Side-chain substitutions in a minibinder against a bacterial glyoxalase-family protein

The target was a bacterial protein of the glyoxalase/bleomycin resistance protein/dioxygenase superfamily.

Target sequence: MTDTPLFNRLDHIAIVVRDTDHALAFYRDQLGLPVVLSEEIPSGNVRLTHLDMGNVHLQLVQPLTDDHPLNAHLAQHGEGLHHLCFQTNDVAESLAELPTRGMRAKSETPHDAPRGRKAGFIDPETTRGVVWEMTGPM

Starting binder sequence: MKTPEEVFEEIKEAMVKRMEEKGASPELLELIRNVSPEQYERLWMLSNYQEGADYAELAAALRQ

This is the structural model for those sequences.
């Protein structure tokens, strides 16, 4: 396969939290990081909050329902780092490219992301155990 | 203070109740009851983990 990069830059590092407003006492107030967006994403049942670090965002991910899959993460691991997300120009196109690079999408259909963007996950079984997400305008 | 296992069972029971209310088959409910915490967590990585789509993929995998 070619050496052309699949992604151009890191968009965010995601952190699962139990309660965004409580977590902001640490991330915004103690660390001094400005909040640049906070949105509920109904299709994913999460509140996503981005804090600007200058070169990348920290994304706080709060599950909003009792049966949310991320509550299993919280029960097993507590709050903390969950995934890396890279930028791409076209999420669906980049997901479709993955097999030619020896990877597999976790789902072939993009999901909703803040500001009307799209996102998608790579199957961690094909990325050496690290959870990778991609995001873009479409 | 609940153990991680007790918390996970409560999470699954919430899902089972929701799926029962929507008429899920006993076979699907059994699959849900038998998933590991790791399998359950990964459901949210599916683009549409809402009812039906996420569990259809899980059910298909577990029937292998």
């Amino acid at each position: 396969m070619t050496d052309t990069p699949l992604f151009n830059r890191l968009d965010h590092i995601a952190i699962v939290v139990r309660d965004t407003d409580h977590a902001l006492a640490f991330y915004r107030d103690q660390l001094g990081l400005p909040v640049v967006l906070s949105e509920e994403i109904p299709s994913g049942n999460v509140r996503l909050t981005h804090l600007d670090m200058g070169n990348v965002h920290l994304q706080l991910v709060q599950p909003l329902t009792d049966d949310h899959p991320l509550n299993a993460h919280l029960a097993q691991h507590g709050e903390g780092l969950h995934h890396l997300c890279f930028q791409t120009n076209d999420v669906a196109e980049s997901l479709a490219e993955l097999p030619t690079r020896g990877m597999r999408a976790k789902s072939e259909t993009p999901h909703d992301a803040p500001r009307g963007r799209k996102a998608g996950f790579i199957d961690p079984e094909t990325t050496r155990g690290v959870v990778w997400e991609m995001t873009g305008p479409m | 203070m609940k153990t991680p296992e007790e918390v996970f069972e409560e999470i699954k029971e919430a899902m089972v109740k929701r799926m029962e209310e929507k008429g899920a088959s006993p076979e699907l409910l059994e699959l849900i009851r038998n998933v590991s915490p790791e399998q359950y967590e990964r459901l949210w990585m599916l683009s549409n983990y809402q009812e039906g789509a996420d569990y259809a993929e899980l059910a298909a995998a577990l029937r292998q």

Every structure described here, and every gain, loss or lack of change in binding, was a computational estimate rather than a measurement.

The first variant, Y40F+E41Q+L43N, altered the binder's third helix. Y40 had hydrogen-bonded to the backbone of target D67, E41 had hydrogen-bonded to target H73 and H82, and both Y40 and L43 had rested on target P69. With these substitutions, predicted binding came out far weaker than for the starting design, which remained the parent. No reliable bound arrangement emerged. A hydroxyl, a charge and a hydrophobic side chain had been removed together, so their effects could not be separated.

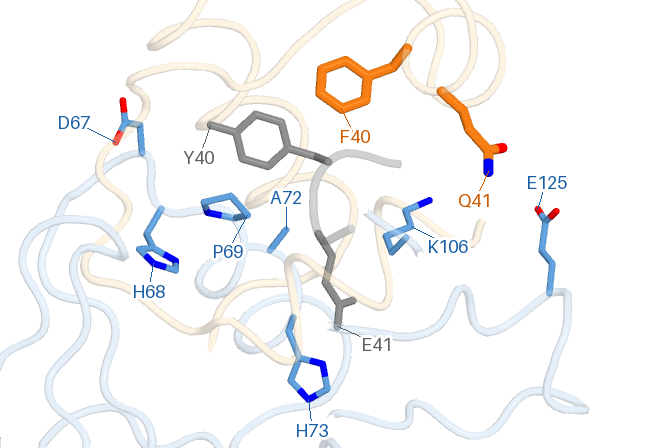
Y40F and E41Q overlaid on the parent's pose near target D67, P69 and H73, with old side chains in gray, new ones in orange and target residues in blue. Throughout, dashed lines are the polar contacts of just the one model drawn; the description keeps to bonds found in a majority of the models.

M15F replaced a first-helix methionine that lay against target D67. This variant was predicted to bind less strongly than the parent. F15 still touched D67, but binder Y49 lost its hydrogen bonds to target H68 and the G44 backbone. A rigid ring may have fitted less easily than the flexible methionine, disturbing contacts further away.

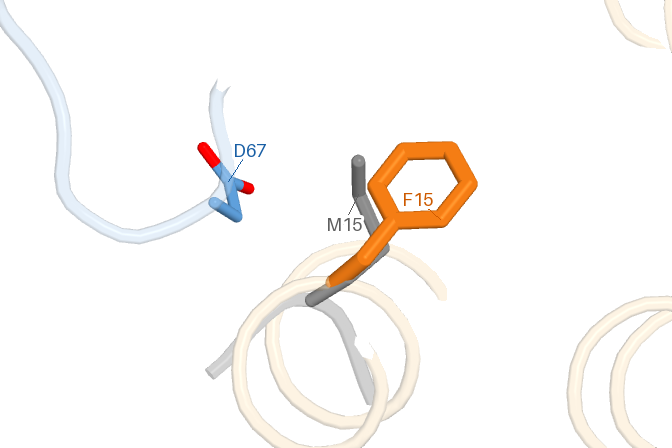
M15F beside target D67.

R18L changed a residue further along that helix, where arginine formed a salt bridge with target D67. For R18L, computed binding to the target was much lower, and the binder could not be placed with confidence. Leucine cannot pair with a carboxylate, which suggested that the salt bridge helped to anchor the helix.

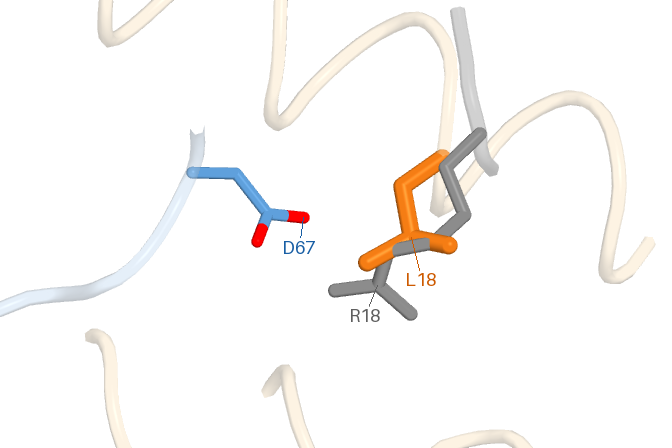
R18L superimposed on the parent's pose at target D67.

R18Y put tyrosine in place of the same salt-bridging arginine. The sequence containing R18Y was predicted to bind far more loosely, again without a dependable pose. Tyrosine can donate a hydrogen bond but carries no positive charge, so both replacements pointed to a need for arginine's charge and reach opposite target D67.

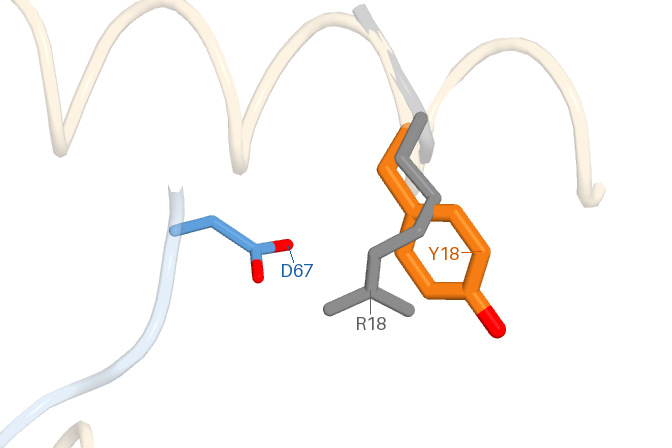
R18Y at target D67, shown in the parent's pose.

E41I exchanged the glutamate that contacted target H73 and H82 for a hydrophobic residue. The prediction for E41I was a better binder, and it became the parent. The binder shifted, with I41 settling against target P69 and K106. Binder P4, I11 and W44 gained contacts with target Q76, A72 and G44, respectively, while binder F8, P37 and L43 left target A72, Q76 and P69. Isoleucine suits a proline ring and the aliphatic part of a lysine, although the gain may have owed as much to the repositioning.

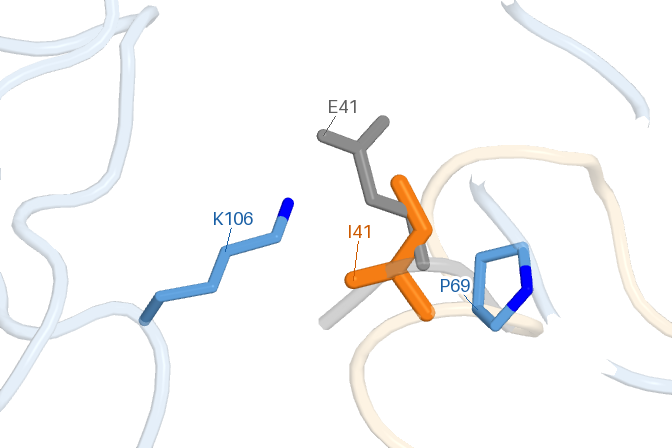
E41I near target P69 and K106, with the old binder laid onto the new pose.

I11V shortened a first-helix side chain that touched target D67, N71 and A72. With I11V, modelled binding came out stronger than for the parent, and this substitution was also carried forward. V11 touched only D67, while binder F8 regained its contact with target A72. Removing one carbon may have let the helix sit more comfortably against the target.

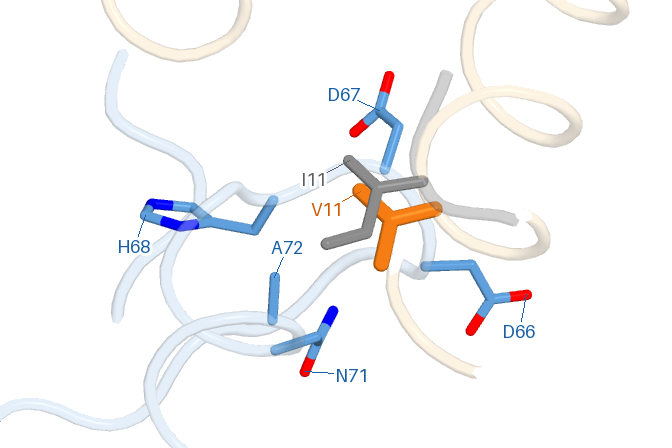
I11V among target D67, N71 and A72.

P37I replaced a proline early in the third helix that no longer made steady contact with the target. The P37I variant was expected to bind much less strongly, and its position on the target was uncertain. No lost contact at this site could account for the result.

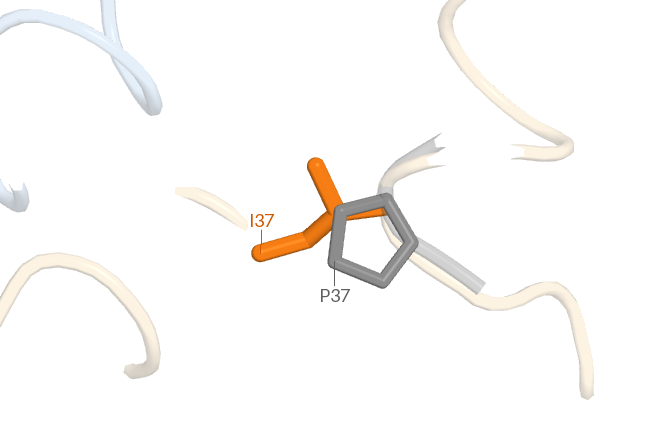
P37I overlaid on the parent's pose, with no target residue close enough to be drawn.

M15R introduced a positive charge where methionine now only grazed target D67. For M15R, predicted binding was far lower. R15 made no lasting contact with D67 or any other target residue. The binder moved, separating its W44 from target D67 and its Y49 from target G44. A nearby acid was apparently not enough to make arginine useful here.

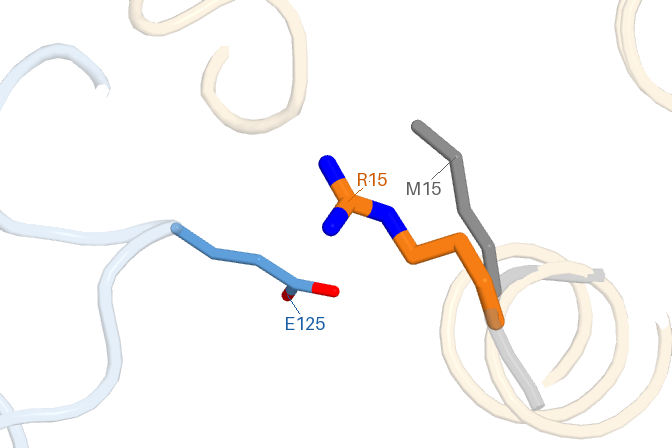
M15R and target E125, with the old binder superimposed on the new pose.

N48T altered a third-helix asparagine that hydrogen-bonded to target N45 and to the backbone of target S43. The sequence containing N48T was expected to bind much more loosely, and no convincing complex was obtained. Threonine is also polar, but its short, branched side chain probably could not reproduce the bonds made by the amide.

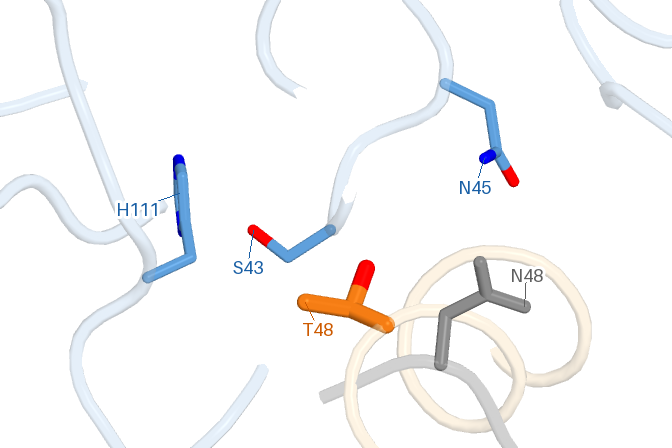
N48T in the parent's pose, near target S43, N45 and H111.

P37I+I41E+S47L changed three sites on the third helix. Of the old residues, only I41 steadily touched the target, at P69. The computed result was a better binder, which became the new parent. The restored E41 kept the P69 contact and formed a salt bridge with target K106, in place of its original histidine partners. I37 brushed target A72, and L47 made no steady contact. Binder M15 packed against target D67 again, while binder Y49 left target G44.

The salt bridge was a plausible contributor, but no single substitution could be credited. P37I had been unfavorable alone, and replacing E41 had earlier helped, so the effects at these sites appeared to depend on the surrounding sequence and pose.

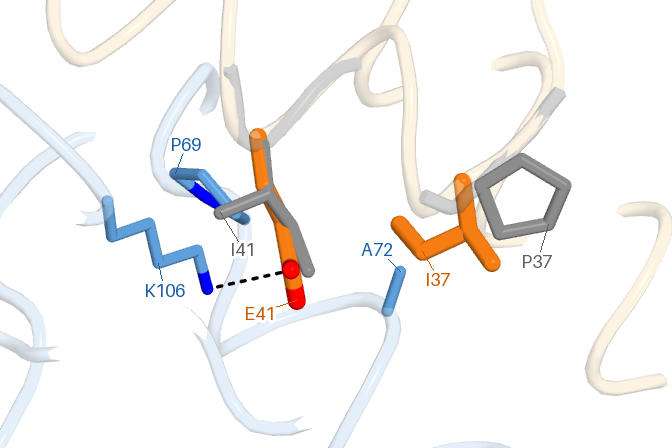
I41E and P37I with target P69, A72 and K106.

Y55V removed an aromatic ring from the fourth helix, at a site without steady target contact. With Y55V, predicted binding came out about equal to that of the parent, which was retained. V55 was likewise out of contact. Binder R42 gained a hydrogen bond to the backbone of target K106, while binder F8 and M15 lost their contacts. The position probably tolerated the change because it lay outside the interface.

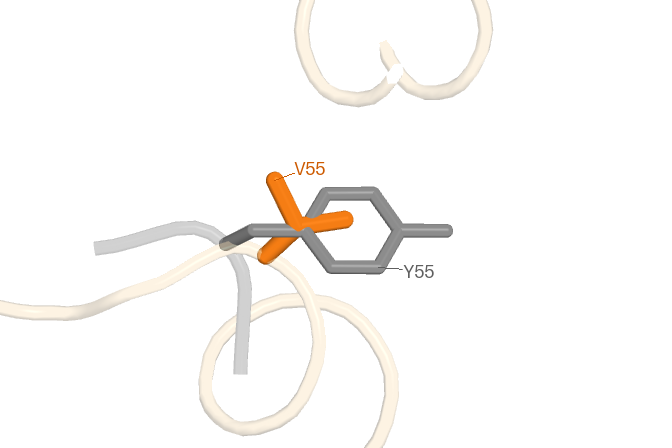
Y55V, with no target residue near enough to be shown.

V7Y enlarged a first-helix residue that rested on target A75. The V7Y variant was predicted to bind far less strongly. Y7 still lay against A75, so the contacts did not explain the drop, although a large ring may have been hard to accommodate against the target's helix.

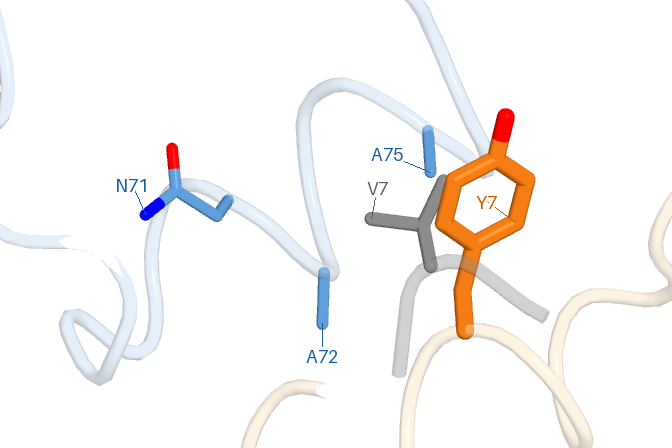
V7Y facing target N71, A72 and A75.

M15S placed a small polar residue where methionine packed against target D67. For M15S, modelled binding was lower, and S15 only just reached D67. Since phenylalanine and arginine had also been unfavorable, the site seemed to prefer a side chain that was long, flexible and uncharged.

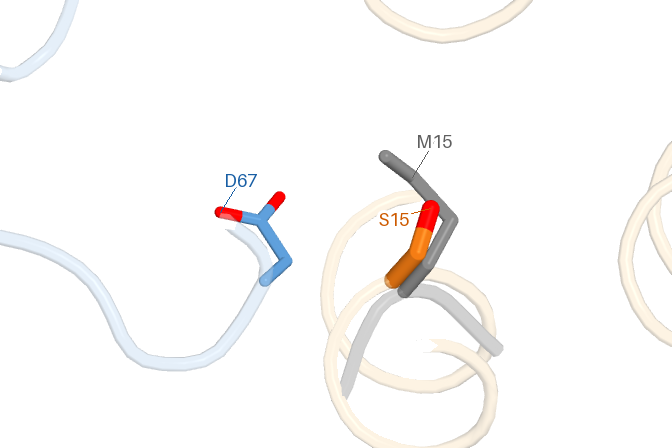
M15S next to target D67.

E41R reversed the charge of the residue that touched target P69 and paired with target K106. The sequence containing E41R was predicted to bind far more loosely, with no well-defined pose. Arginine would have replaced attraction to K106 with repulsion, a likely reason why it fared poorly where both glutamate and isoleucine had been accommodated.

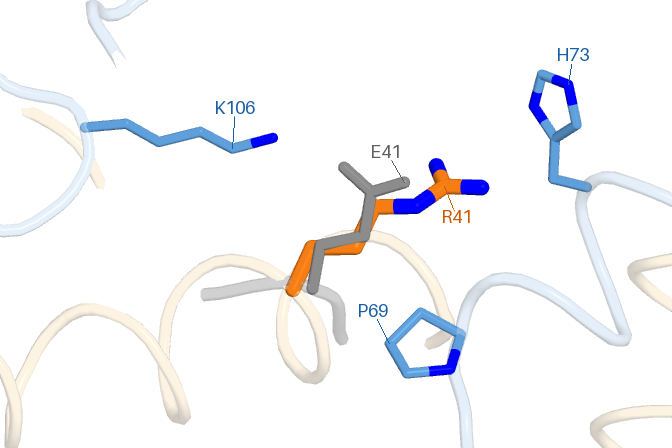
E41R laid onto the parent's pose near target P69, H73 and K106.

R42E reversed the charge at the next position, where arginine had no steady partner on the target. R42E was predicted to be a worse binder. E42 also found no partner. Binder Y49 gained contacts with target S43 and G44, but binder W44 lost its contact with target D67. The cause was unclear and may have been indirect.

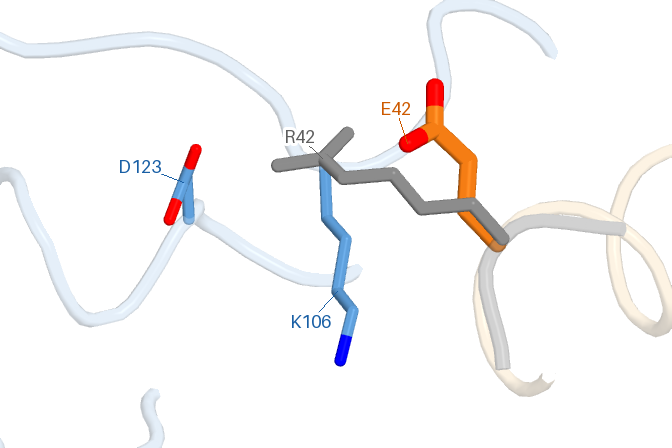
R42E with target K106 and D123.

E9A+R42K+M45F combined changes at two residues without steady target contacts, E9 and R42, with one at binder M45, which lay on target K106 and S107. With this combination, computed binding came out much weaker than for the parent. A9 remained out of contact, K42 grazed K106, and F45 touched K106 and target F121. Binder I37 reached target Q76, but binder E41 no longer packed on target P69, and binder W44 lost target N45 and D67. The new ring may have displaced the helix, though its effect was not isolated.

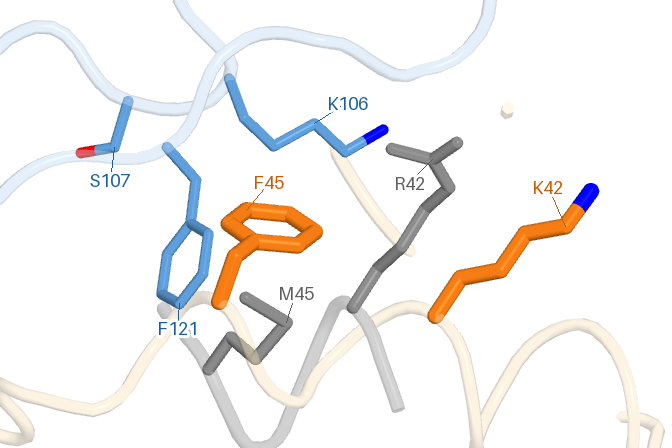
M45F and R42K near target K106, S107 and F121, with the old binder overlaid on the new pose.

L29F+M45F+N48T changed the second-helix L29, which had no steady target contact, together with binder M45, on target K106 and S107, and binder N48, bonded to target S43 and N45. This variant was expected to bind far less strongly, and could not be positioned reliably. N48T had behaved similarly on its own in an earlier parent and may have been sufficient, leaving the roles of the two phenylalanines unresolved.

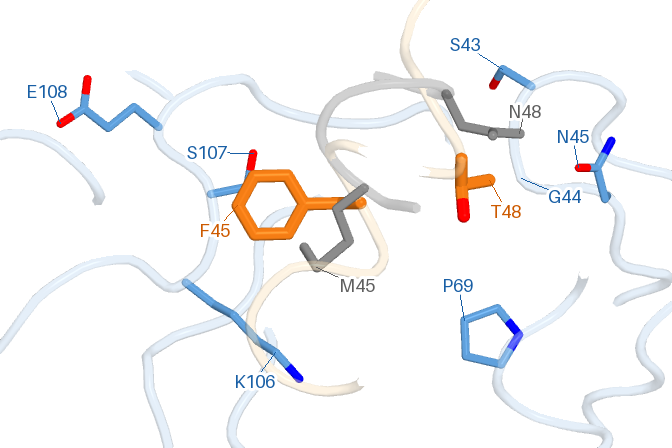
M45F and N48T in the parent's pose, with target S43, N45, K106 and S107.

Y40L+R42D+Q50F replaced the tyrosine that bonded to the backbone of target D67 and packed on D67 and P69, along with the unpartnered R42 and the loop residue Q50, which brushed target T109. For this variant, predicted binding was far lower. L40 kept only the P69 contact, F50 made no steady contact, and binder F8 and M45 left target A72 and K106, respectively. D42 formed a salt bridge with K106, which evidently did not compensate. Loss of the tyrosine hydroxyl, shared with the first variant, was a plausible but unisolated cause.

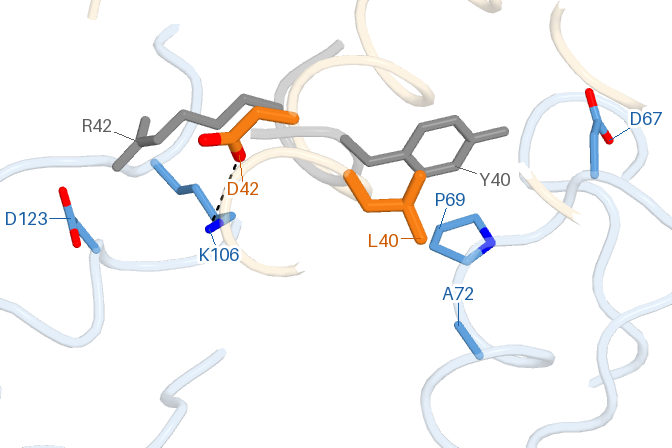
Y40L and R42D among target D67, P69 and K106.

The best design overall was therefore the parent produced by P37I+I41E+S47L. Because position 41 had returned to glutamate, it differed from the start only by I11V+P37I+S47L. It was predicted to bind far more strongly than the starting design, with a confidently modelled interface.

Final binder sequence: MKTPEEVFEEVKEAMVKRMEEKGASPELLELIRNVSIEQYERLWMLLNYQEGADYAELAAALRQ

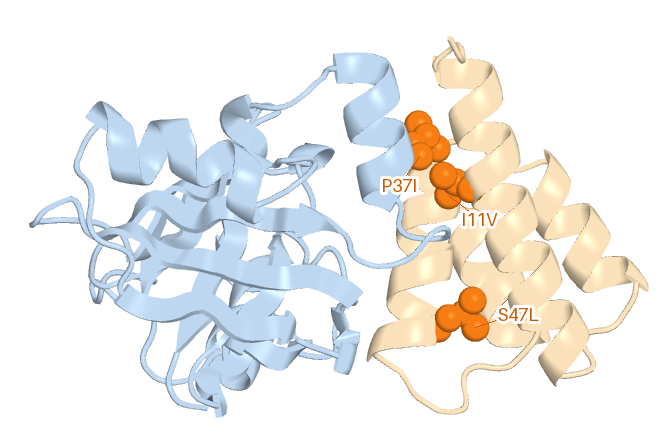
The final complex, with the target in pale blue, the binder in pale orange and side chains that differ from the start as orange spheres.

Taken together, the predictions favored a binder that used its first and third helices to enclose the target loop around D67 and the adjoining P69. On the first helix, they favored arginine at 18 to pair with D67, flexible methionine at 15, and compact valines at 7 and 11, against target A75 and D67. On the third, they favored asparagine at 48 to bond with target S43 and N45, and a residue at 41 that could lie on P69 and suit K106, either isoleucine or, in the best design, glutamate. That design also kept Y40 bonded to the D67 backbone, M45 on target K106 and S107, and W44 spread across target G44, N45 and D67 to P69, although none of these three was tested individually.

The predictions argued against removing the charge at binder position 18, replacing the amide at 48, and placing arginine at 15 or 41, an aromatic ring at 7 or 15, serine at 15 or an acid at 42. They supported isoleucine at 37 only in the company of E41 and L47.